# Designing a nanobody against a GFA family protein

The target is a GFA family protein from Gammaproteobacteria.

Target sequence: MKPRHKGSCLCGKVHYEITGECQSLYLCHCHRCQKGSGSVHGANLFAQDASLTWIQGAASVTTYHHPGTLHVRSFCRHCGSALPSVDDRSGWVTVPAGSLDTPVPISVTAKIFTASRGEWVKSADEAPSFDALPQSEGQ

Starting nanobody, numbered sequentially along the chain: QVQLQESGGGLVEAGGSLRLSCLGSGLVDRLSFTGWFRQAPGKEREFVASIVRSSGRTNYADSVKGRFTISRDNAKNTVYLQMSSLKPEDTAVYYCAGYIPGTREVWGQGTQVTVSS

The two are predicted to dock like this:
């Protein structure tokens, strides 16, 4: 039986299902992934020969094909949440790991293009950690 | 890092055949698939054929289906495009491309194919 993975957008208008195995999960620091996520990196699952089904809200999905490249991004046109993309030429389904409602099925395979990482990220591990919002207590 | 190098282009008469080669070097095992694209003067680059690394599944543009065959030799890190029944409209620069999971594709520098009538 092929595994099933379910996800959705923030506003709930789009729900999807991926049927098939995921082979890799990359934390990609390239500029395209920074632009696409608005963050340090993208977190992209890759599932070859898997199928993508839009359970709900297919009409709300916008797909952008970056000119002159094989890069494809899909997102909800209402809330902007990243959603899976299919490139028929490659047979890939690319899944933003954060869009999944079911568990992320594999561990991170690698961090890639780290040479493109923003300078602002270098001290991230040194920042204080809080389980919730920071406390505003004085001493 | 992956580099791709095309070879095998040239001038051929209509109805003839050519075989293009795409040699990969570097981290070629990072590629999820390899494919061929082409660009005629004044036109957008268009997909021709691809082969998925894990499964060997092939895909072809409708315009070349039945005439072109993509294949690979993993021991030589080489992907081939066998072109048969060539037509003048197949005249283009042919690019080898590879996809690295994430956001980056790799392109060769291209090889010219000219089909004379």
């Amino acid at each position: 039986m092929k595994p099933r993975h379910k996800g959705s957008c923030l506003c709930g208008k789009v729900h999807y299902e991926i049927t098939g195995e995921c082979q890799s999960l990359y934390l990609c620091h390239c500029h395209r992934c920074q632009k696409g996520s608005g963050s340090v990196h993208g977190a992209n699952l890759f599932a070859q020969d898997a199928s993508l089904t839009w359970i709900q809200g297919a009409a709300s999905v916008t797909t952008y094909h970056h000119p002159g490249t094989l890069h494809v991004r899909s997102f909800c046109r209402h809330c902007g949440s990243a959603l899976p993309s299919v490139d028929d030429r490659s047979g890939w389904v690319t899944v933003p790991a954060g869009s999944l409602d079911t568990p992320v099925p594999i561990s991170v395979t690698a961090k890639i293009f780290t040479a493109s990482r923003g300078e602002w990220v270098k001290s991230a591990d040194e920042a204080p950690s809080f389980d919730a919002l920071p406390q505003s207590e004085g001493q | 890092q992956v580099q791709l190098q095309e070879s095998g282009g040239g001038l051929v008469e209509a109805g003839g055949s050519l075989r293009l080669s795409c040699l990969g070097s570097g981290l070629v095992d990072r590629l999820s698939f390899t494919g061929w694209f082409r660009q005629a003067p004044g036109k957008e680059r268009e997909f021709v054929a691809s082969i998925v690394r894990s499964s060997g599944r092939t895909n072809y543009a409708d315009s070349v289906k039945g005439r072109f065959t993509i294949s690979r030799d993993n021991a030589k890190n080489t992907v081939y495009l066998q072109m048969s029944s060539l037509k003048p409209e197949d005249t283009a620069v042919y690019y080898c491309a590879g996809y690295i999971p994430g956001t980056r594709e790799v392109w060769g520098q291209g090889t010219q194919v000219t089909v004379s009538s």

All structures and binding changes described here are computer predictions, not laboratory measurements.

## CDR3 near the target's R32 and F46

Trial 1 changes the binder's S to D at position 55, G to A at position 102 and E to G at position 105. With these mutations, the binder is predicted to bind less avidly than its parent, the best design so far. In the parent, S55 grazes the target's D49 and G102 grazes its F46, while E105 forms a salt bridge with R32 and rests against T69 and L70. The variant cannot be placed reliably. Losing the E105 side chain is a plausible cause, as is putting an acid near D49, but the trial cannot separate them.

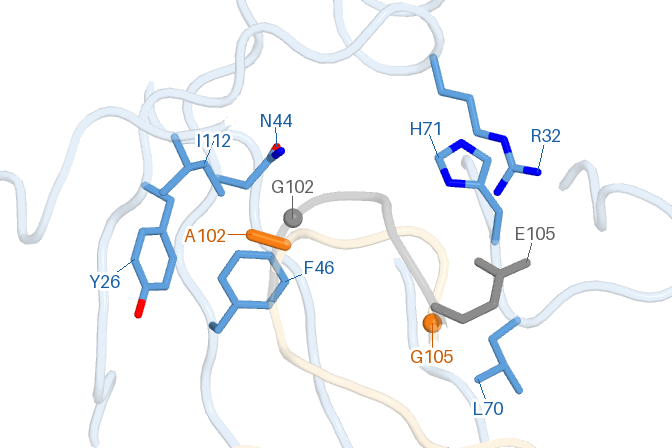
G to A at position 102 and E to G at position 105 near the target's R32, F46 and L70, with old side chains gray, new ones orange and target residues blue. Only one of the repeated predictions is pictured each time, with dashes for its possible hydrogen bonds; the description keeps to bonds found in a majority of the models.

Trial 2 changes G to E at position 102. Relative to the parent, this makes a poorer predicted binder. The light touch on the target's F46 gives way to an uncertain binding mode. A long, charged side chain probably fits badly beside that aromatic ring.

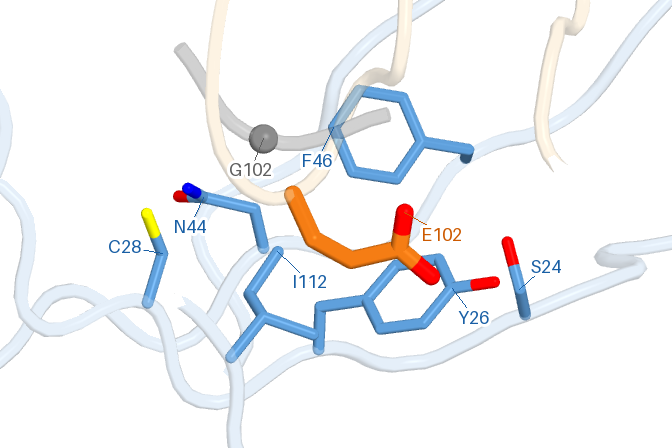
G to E at position 102, laid onto the parent's pose near the target's Y26 and F46.

## CDR2 and the target's D88–G91 stretch

Trial 3 changes V to I at position 52 and T to V at position 103. The pair leaves the binder about equally potent in the prediction. V52 only skims the target's Q48 and S90, whereas the longer I52 lies against S90 and G91. T103 has no steady partner, and V103 just reaches F113. Framework residue R45 also gains a hydrogen bond to the target's G68 backbone. These additions bring no clear benefit, so the parent stays.

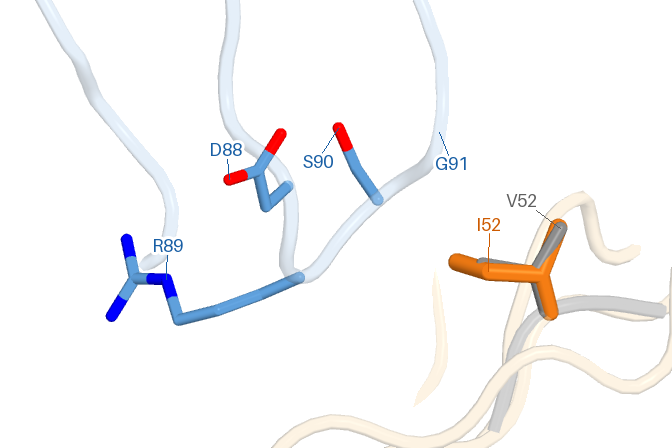
V to I at position 52 beside the target's S90 and G91, with the old binder laid onto the new pose.

Trial 4 changes N to Q at position 59 in CDR2. With it, the binder is expected to grip the target about the same. Both amides only brush the target's D88 and R89, so the extra methylene seems to add nothing. The starting design remains the parent.

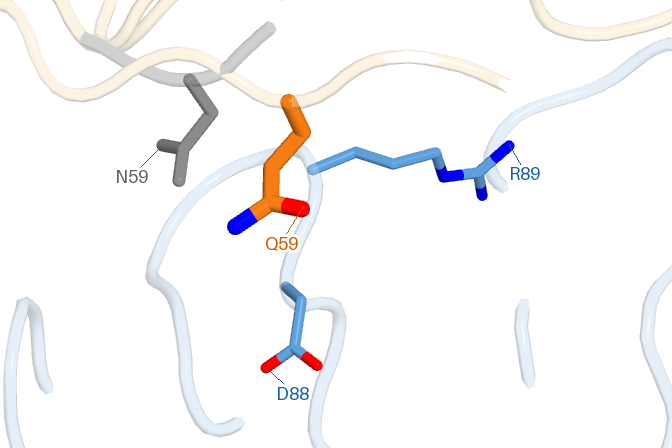
N to Q at position 59 beside the target's D88 and R89.

## The surface around the target's F46, L70 and W92

Trial 5 changes S to P at position 50, P to E at position 101 and R to K at position 104. When you put these into the binder, predicted affinity falls. In the parent, S50 in CDR2 hydrogen-bonds to the target's R89 backbone, while in CDR3 P101 sits on F46 and W92, and R104 on F113. No dependable complex emerges for the variant. Proline cannot donate the hydrogen bond that serine does, which makes it a suspect, though an unproven one.

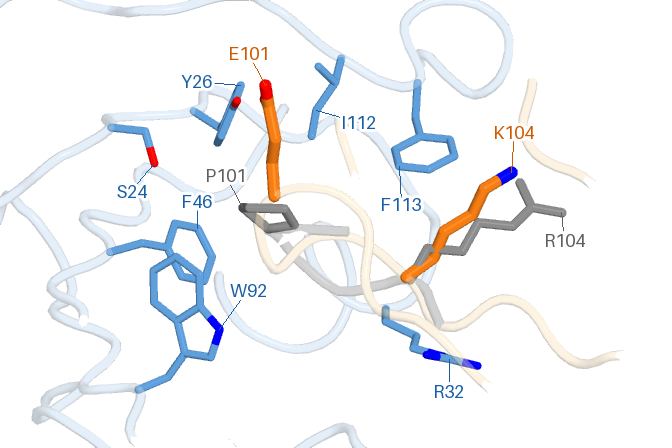
P to E at position 101 and R to K at position 104, laid onto the parent's pose near the target's F46, W92 and F113.

Trial 6 changes F to Y at position 33, N to D at position 59 and Y to N at position 99. The combination is computed to reduce affinity. The parent's F33, in CDR1, lies against the target's L70 and S90, Y99 in CDR3 meets F46, and N59 skirts D88 and R89. The variant's placement is unresolved. Added polarity beside hydrophobic residues could be costly, as could an acid near D88.

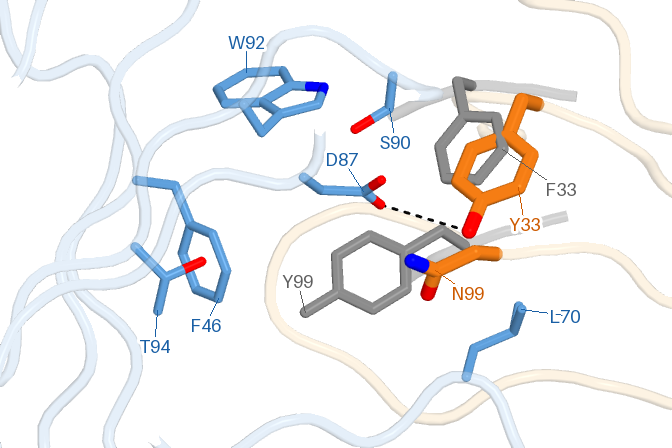
F to Y at position 33 and Y to N at position 99 near the target's F46, L70 and S90.

Trial 7 changes F to L at position 33 and P to E at position 101. With these, the binder is predicted to bind more avidly, and it becomes the parent. The smaller L33 keeps the contact with the target's S90 but leaves L70. E101 trades proline's packing on F46 and W92 for a hydrogen bond to Y26. The framework also engages further: F37 meets G68 and T69, and R45 hydrogen-bonds to the G68 backbone. The binder may be seating itself differently, though neither mutation can be credited alone. E101 also appeared in trial 5, so a losing combination need not condemn each member.

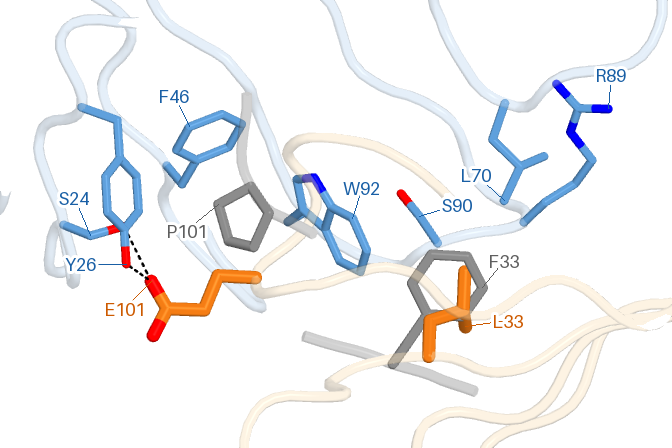
P to E at position 101 and F to L at position 33 near the target's Y26, L70 and S90.

Trial 8 changes N to E at position 59 and G to T at position 102. Relative to the new parent, the result is a poorer predicted binder. N59 now rests on the target's R89, and G102 lightly touches F46 and W92. The variant finds no convincing arrangement. Branched threonine may crowd those rings, or the acid may be unwelcome near D88.

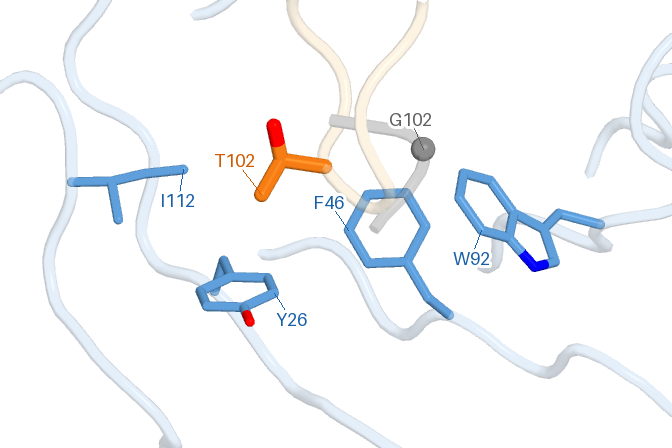
G to T at position 102 near the target's F46 and W92.

Trial 9 changes V to I at position 52, S to R at position 54 and G to A at position 102. Together they render the binder more potent in the prediction, and all are carried forward. S54 only grazes the target's Q48, but R54 forms a salt bridge with D49. A102 turns glycine's faint contact with F46 and W92 into proper packing, suggesting room for a methyl group. I52 merely skims S90 and G91, much as valine skimmed Q48 and S90. The salt bridge and methyl group are the likelier contributors, but neither is tested alone.

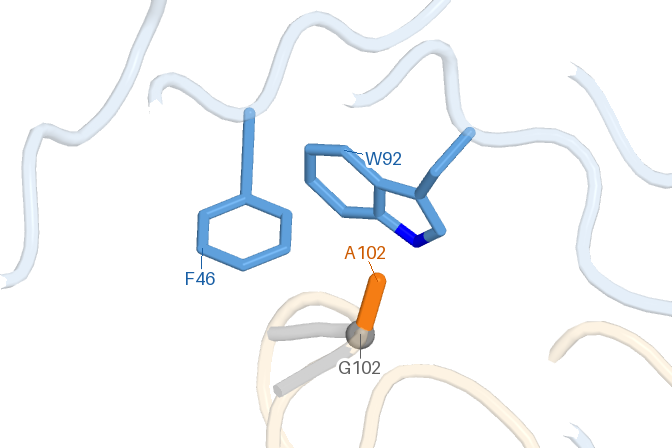
G to A at position 102 beside the target's F46 and W92.

## CDR3 from the target's L70 to F113

Trial 10 changes Y to L at position 99. With this mutation, the binder is expected to grip the target better, and it becomes the parent. By now Y99 lies against the target's L70, and leucine does the same. Elsewhere, S32 gains a hydrogen bond to W92, and E105 both packs against L70 and hydrogen-bonds to its backbone. Meanwhile F47 leaves L70, and E101 loses a hydrogen bond to S24 and its packing on Y26. The gain belongs to this single mutation, perhaps because a smaller hydrophobic side chain lets its neighbors settle around L70.

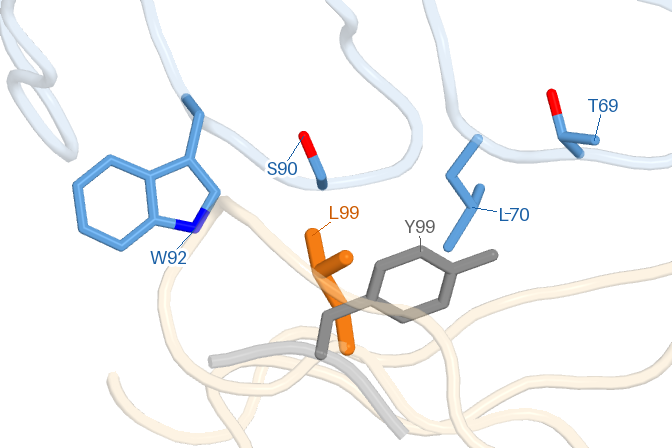
Y to L at position 99 beside the target's L70.

Trial 11 changes T to V at position 103 and R to K at position 104. When you put both into the binder, predicted affinity rises, and both are kept. Position 103 contacts the target's Y26, F46 and I112 before and after, and position 104 stays on F113, so the contacts alone do not explain the gain. Valine replaces threonine's hydroxyl with a methyl, which plausibly suits this hydrophobic patch. In trial 3, where V103 brought no evident benefit, it was not yet seated there.

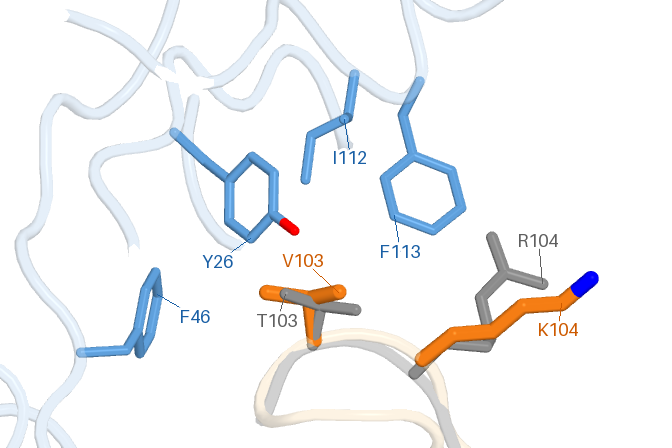
T to V at position 103 and R to K at position 104 near the target's Y26, F46, I112 and F113.

## CDR1 and CDR3 around the target's S90 and F46

Trial 12 changes L to W at position 33 and V to F at position 103. This variant is computed to reduce affinity sharply. The parent's L33 fits against the target's S90, and V103 against Y26, F46 and I112. With the larger rings, the complex cannot be modelled with confidence. Either may overfill its site.

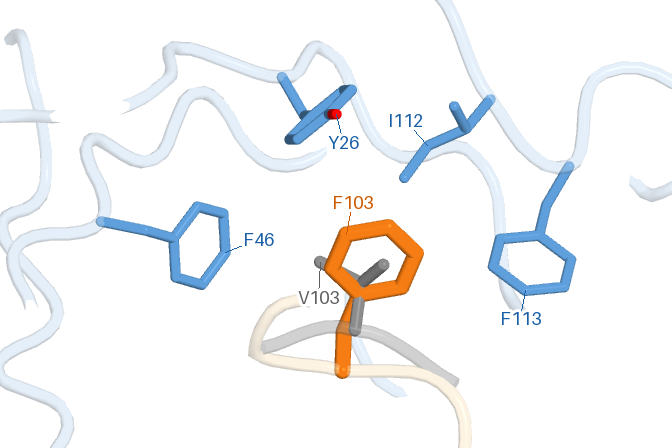
V to F at position 103 near the target's Y26, F46 and I112.

Trial 13 changes S to Y at position 32, L to F at position 33 and A to P at position 102. With these, the binder is predicted to bind far less avidly. Y32 lies against the target's Q48 and W92 but lacks serine's hydrogen bond to W92. F33 reaches L70 and R89 as well as S90, P102 adds Y26 to F46 and W92, and S50 gains packing on R89. However, F37 loses G68 and T69, and V103 loses Y26. The bulkier residues seem to gain local contacts at the expense of the wider fit.

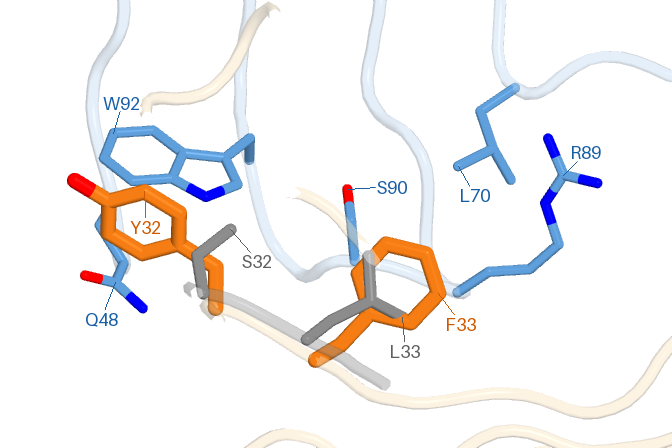
L to F at position 33 and S to Y at position 32 near the target's Q48, L70, S90 and W92.

Trial 14 changes L to Y at position 99, A to P at position 102 and K to R at position 104. Relative to the parent, these make a far poorer predicted binder. Y99 still meets the target's L70 and R104 still meets F113, while P102 keeps F46 but loses alanine's contact with W92. Such modest differences hardly explain the size of the drop. Restoring tyrosine does reverse the gain of trial 10, and proline may constrain CDR3 unfavorably.

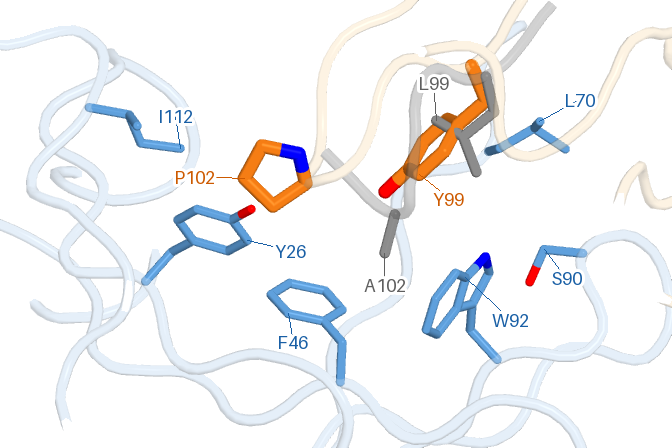
A to P at position 102 and L to Y at position 99 near the target's F46, L70 and W92.

## CDR2 against the target's R89 and S90

Trial 15 changes S to E at position 50 and I to H at position 52. The pair renders the binder far less potent in the prediction. In the parent, S50 hydrogen-bonds to the target's R89 backbone and I52 rests on S90. The variant has no trustworthy docked position. Glutamate may be too long to replace serine against the backbone, and histidine may fit poorly where an aliphatic residue sat.

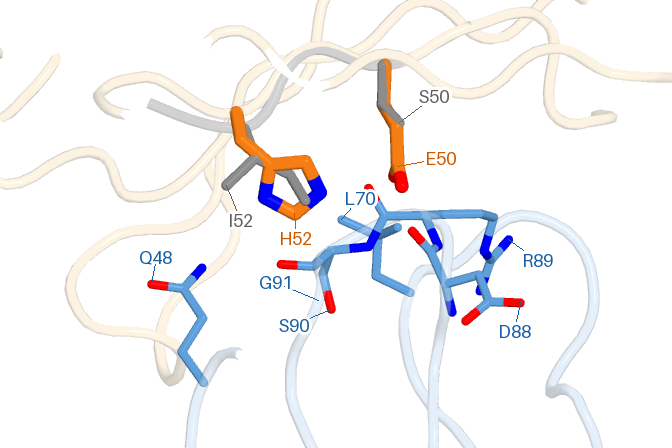
I to H at position 52 and S to E at position 50, laid onto the parent's pose near the target's R89 and S90.

## What this target wants from a binder

The best design is the one from trial 11, with a confidently modelled interface and far better predicted binding than the start.

Final sequence: QVQLQESGGGLVEAGGSLRLSCLGSGLVDRLSLTGWFRQAPGKEREFVASIIRRSGRTNYADSVKGRFTISRDNAKNTVYLQMSSLKPEDTAVYYCAGLIEAVKEVWGQGTQVTVSS

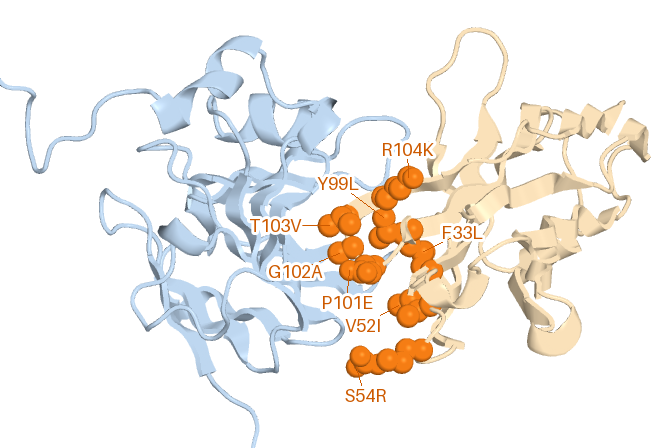
The final complex, with the target pale blue, the binder pale orange and side chains that differ from the start as orange spheres.

The predictions favor compact hydrophobic side chains on the binder: L99 against the target's L70, A102 against F46 and W92, V103 against Y26, F46 and I112, and L33 and I52 against S90. Only L99 is supported by a single-mutation gain, and valine seems about as good as isoleucine at position 52.

Around these, the favored design pairs the binder's R54 and E105 with the target's D49 and R32 in salt bridges. S32 hydrogen-bonds to W92, E101 to Y26, and S50 to the R89 backbone, while K104 lies on F113. The framework takes part too, with F37 and R45 engaging the target's G68–L70 loop and F47 resting on R89.

The predictions disfavor glutamate at binder position 102 and tyrosine in place of L99. With less certainty, because these mutations came in groups, they also argue against aromatic residues at 32, 33 and 103, threonine or proline at 102, acids at 59, and giving up S50 or E105.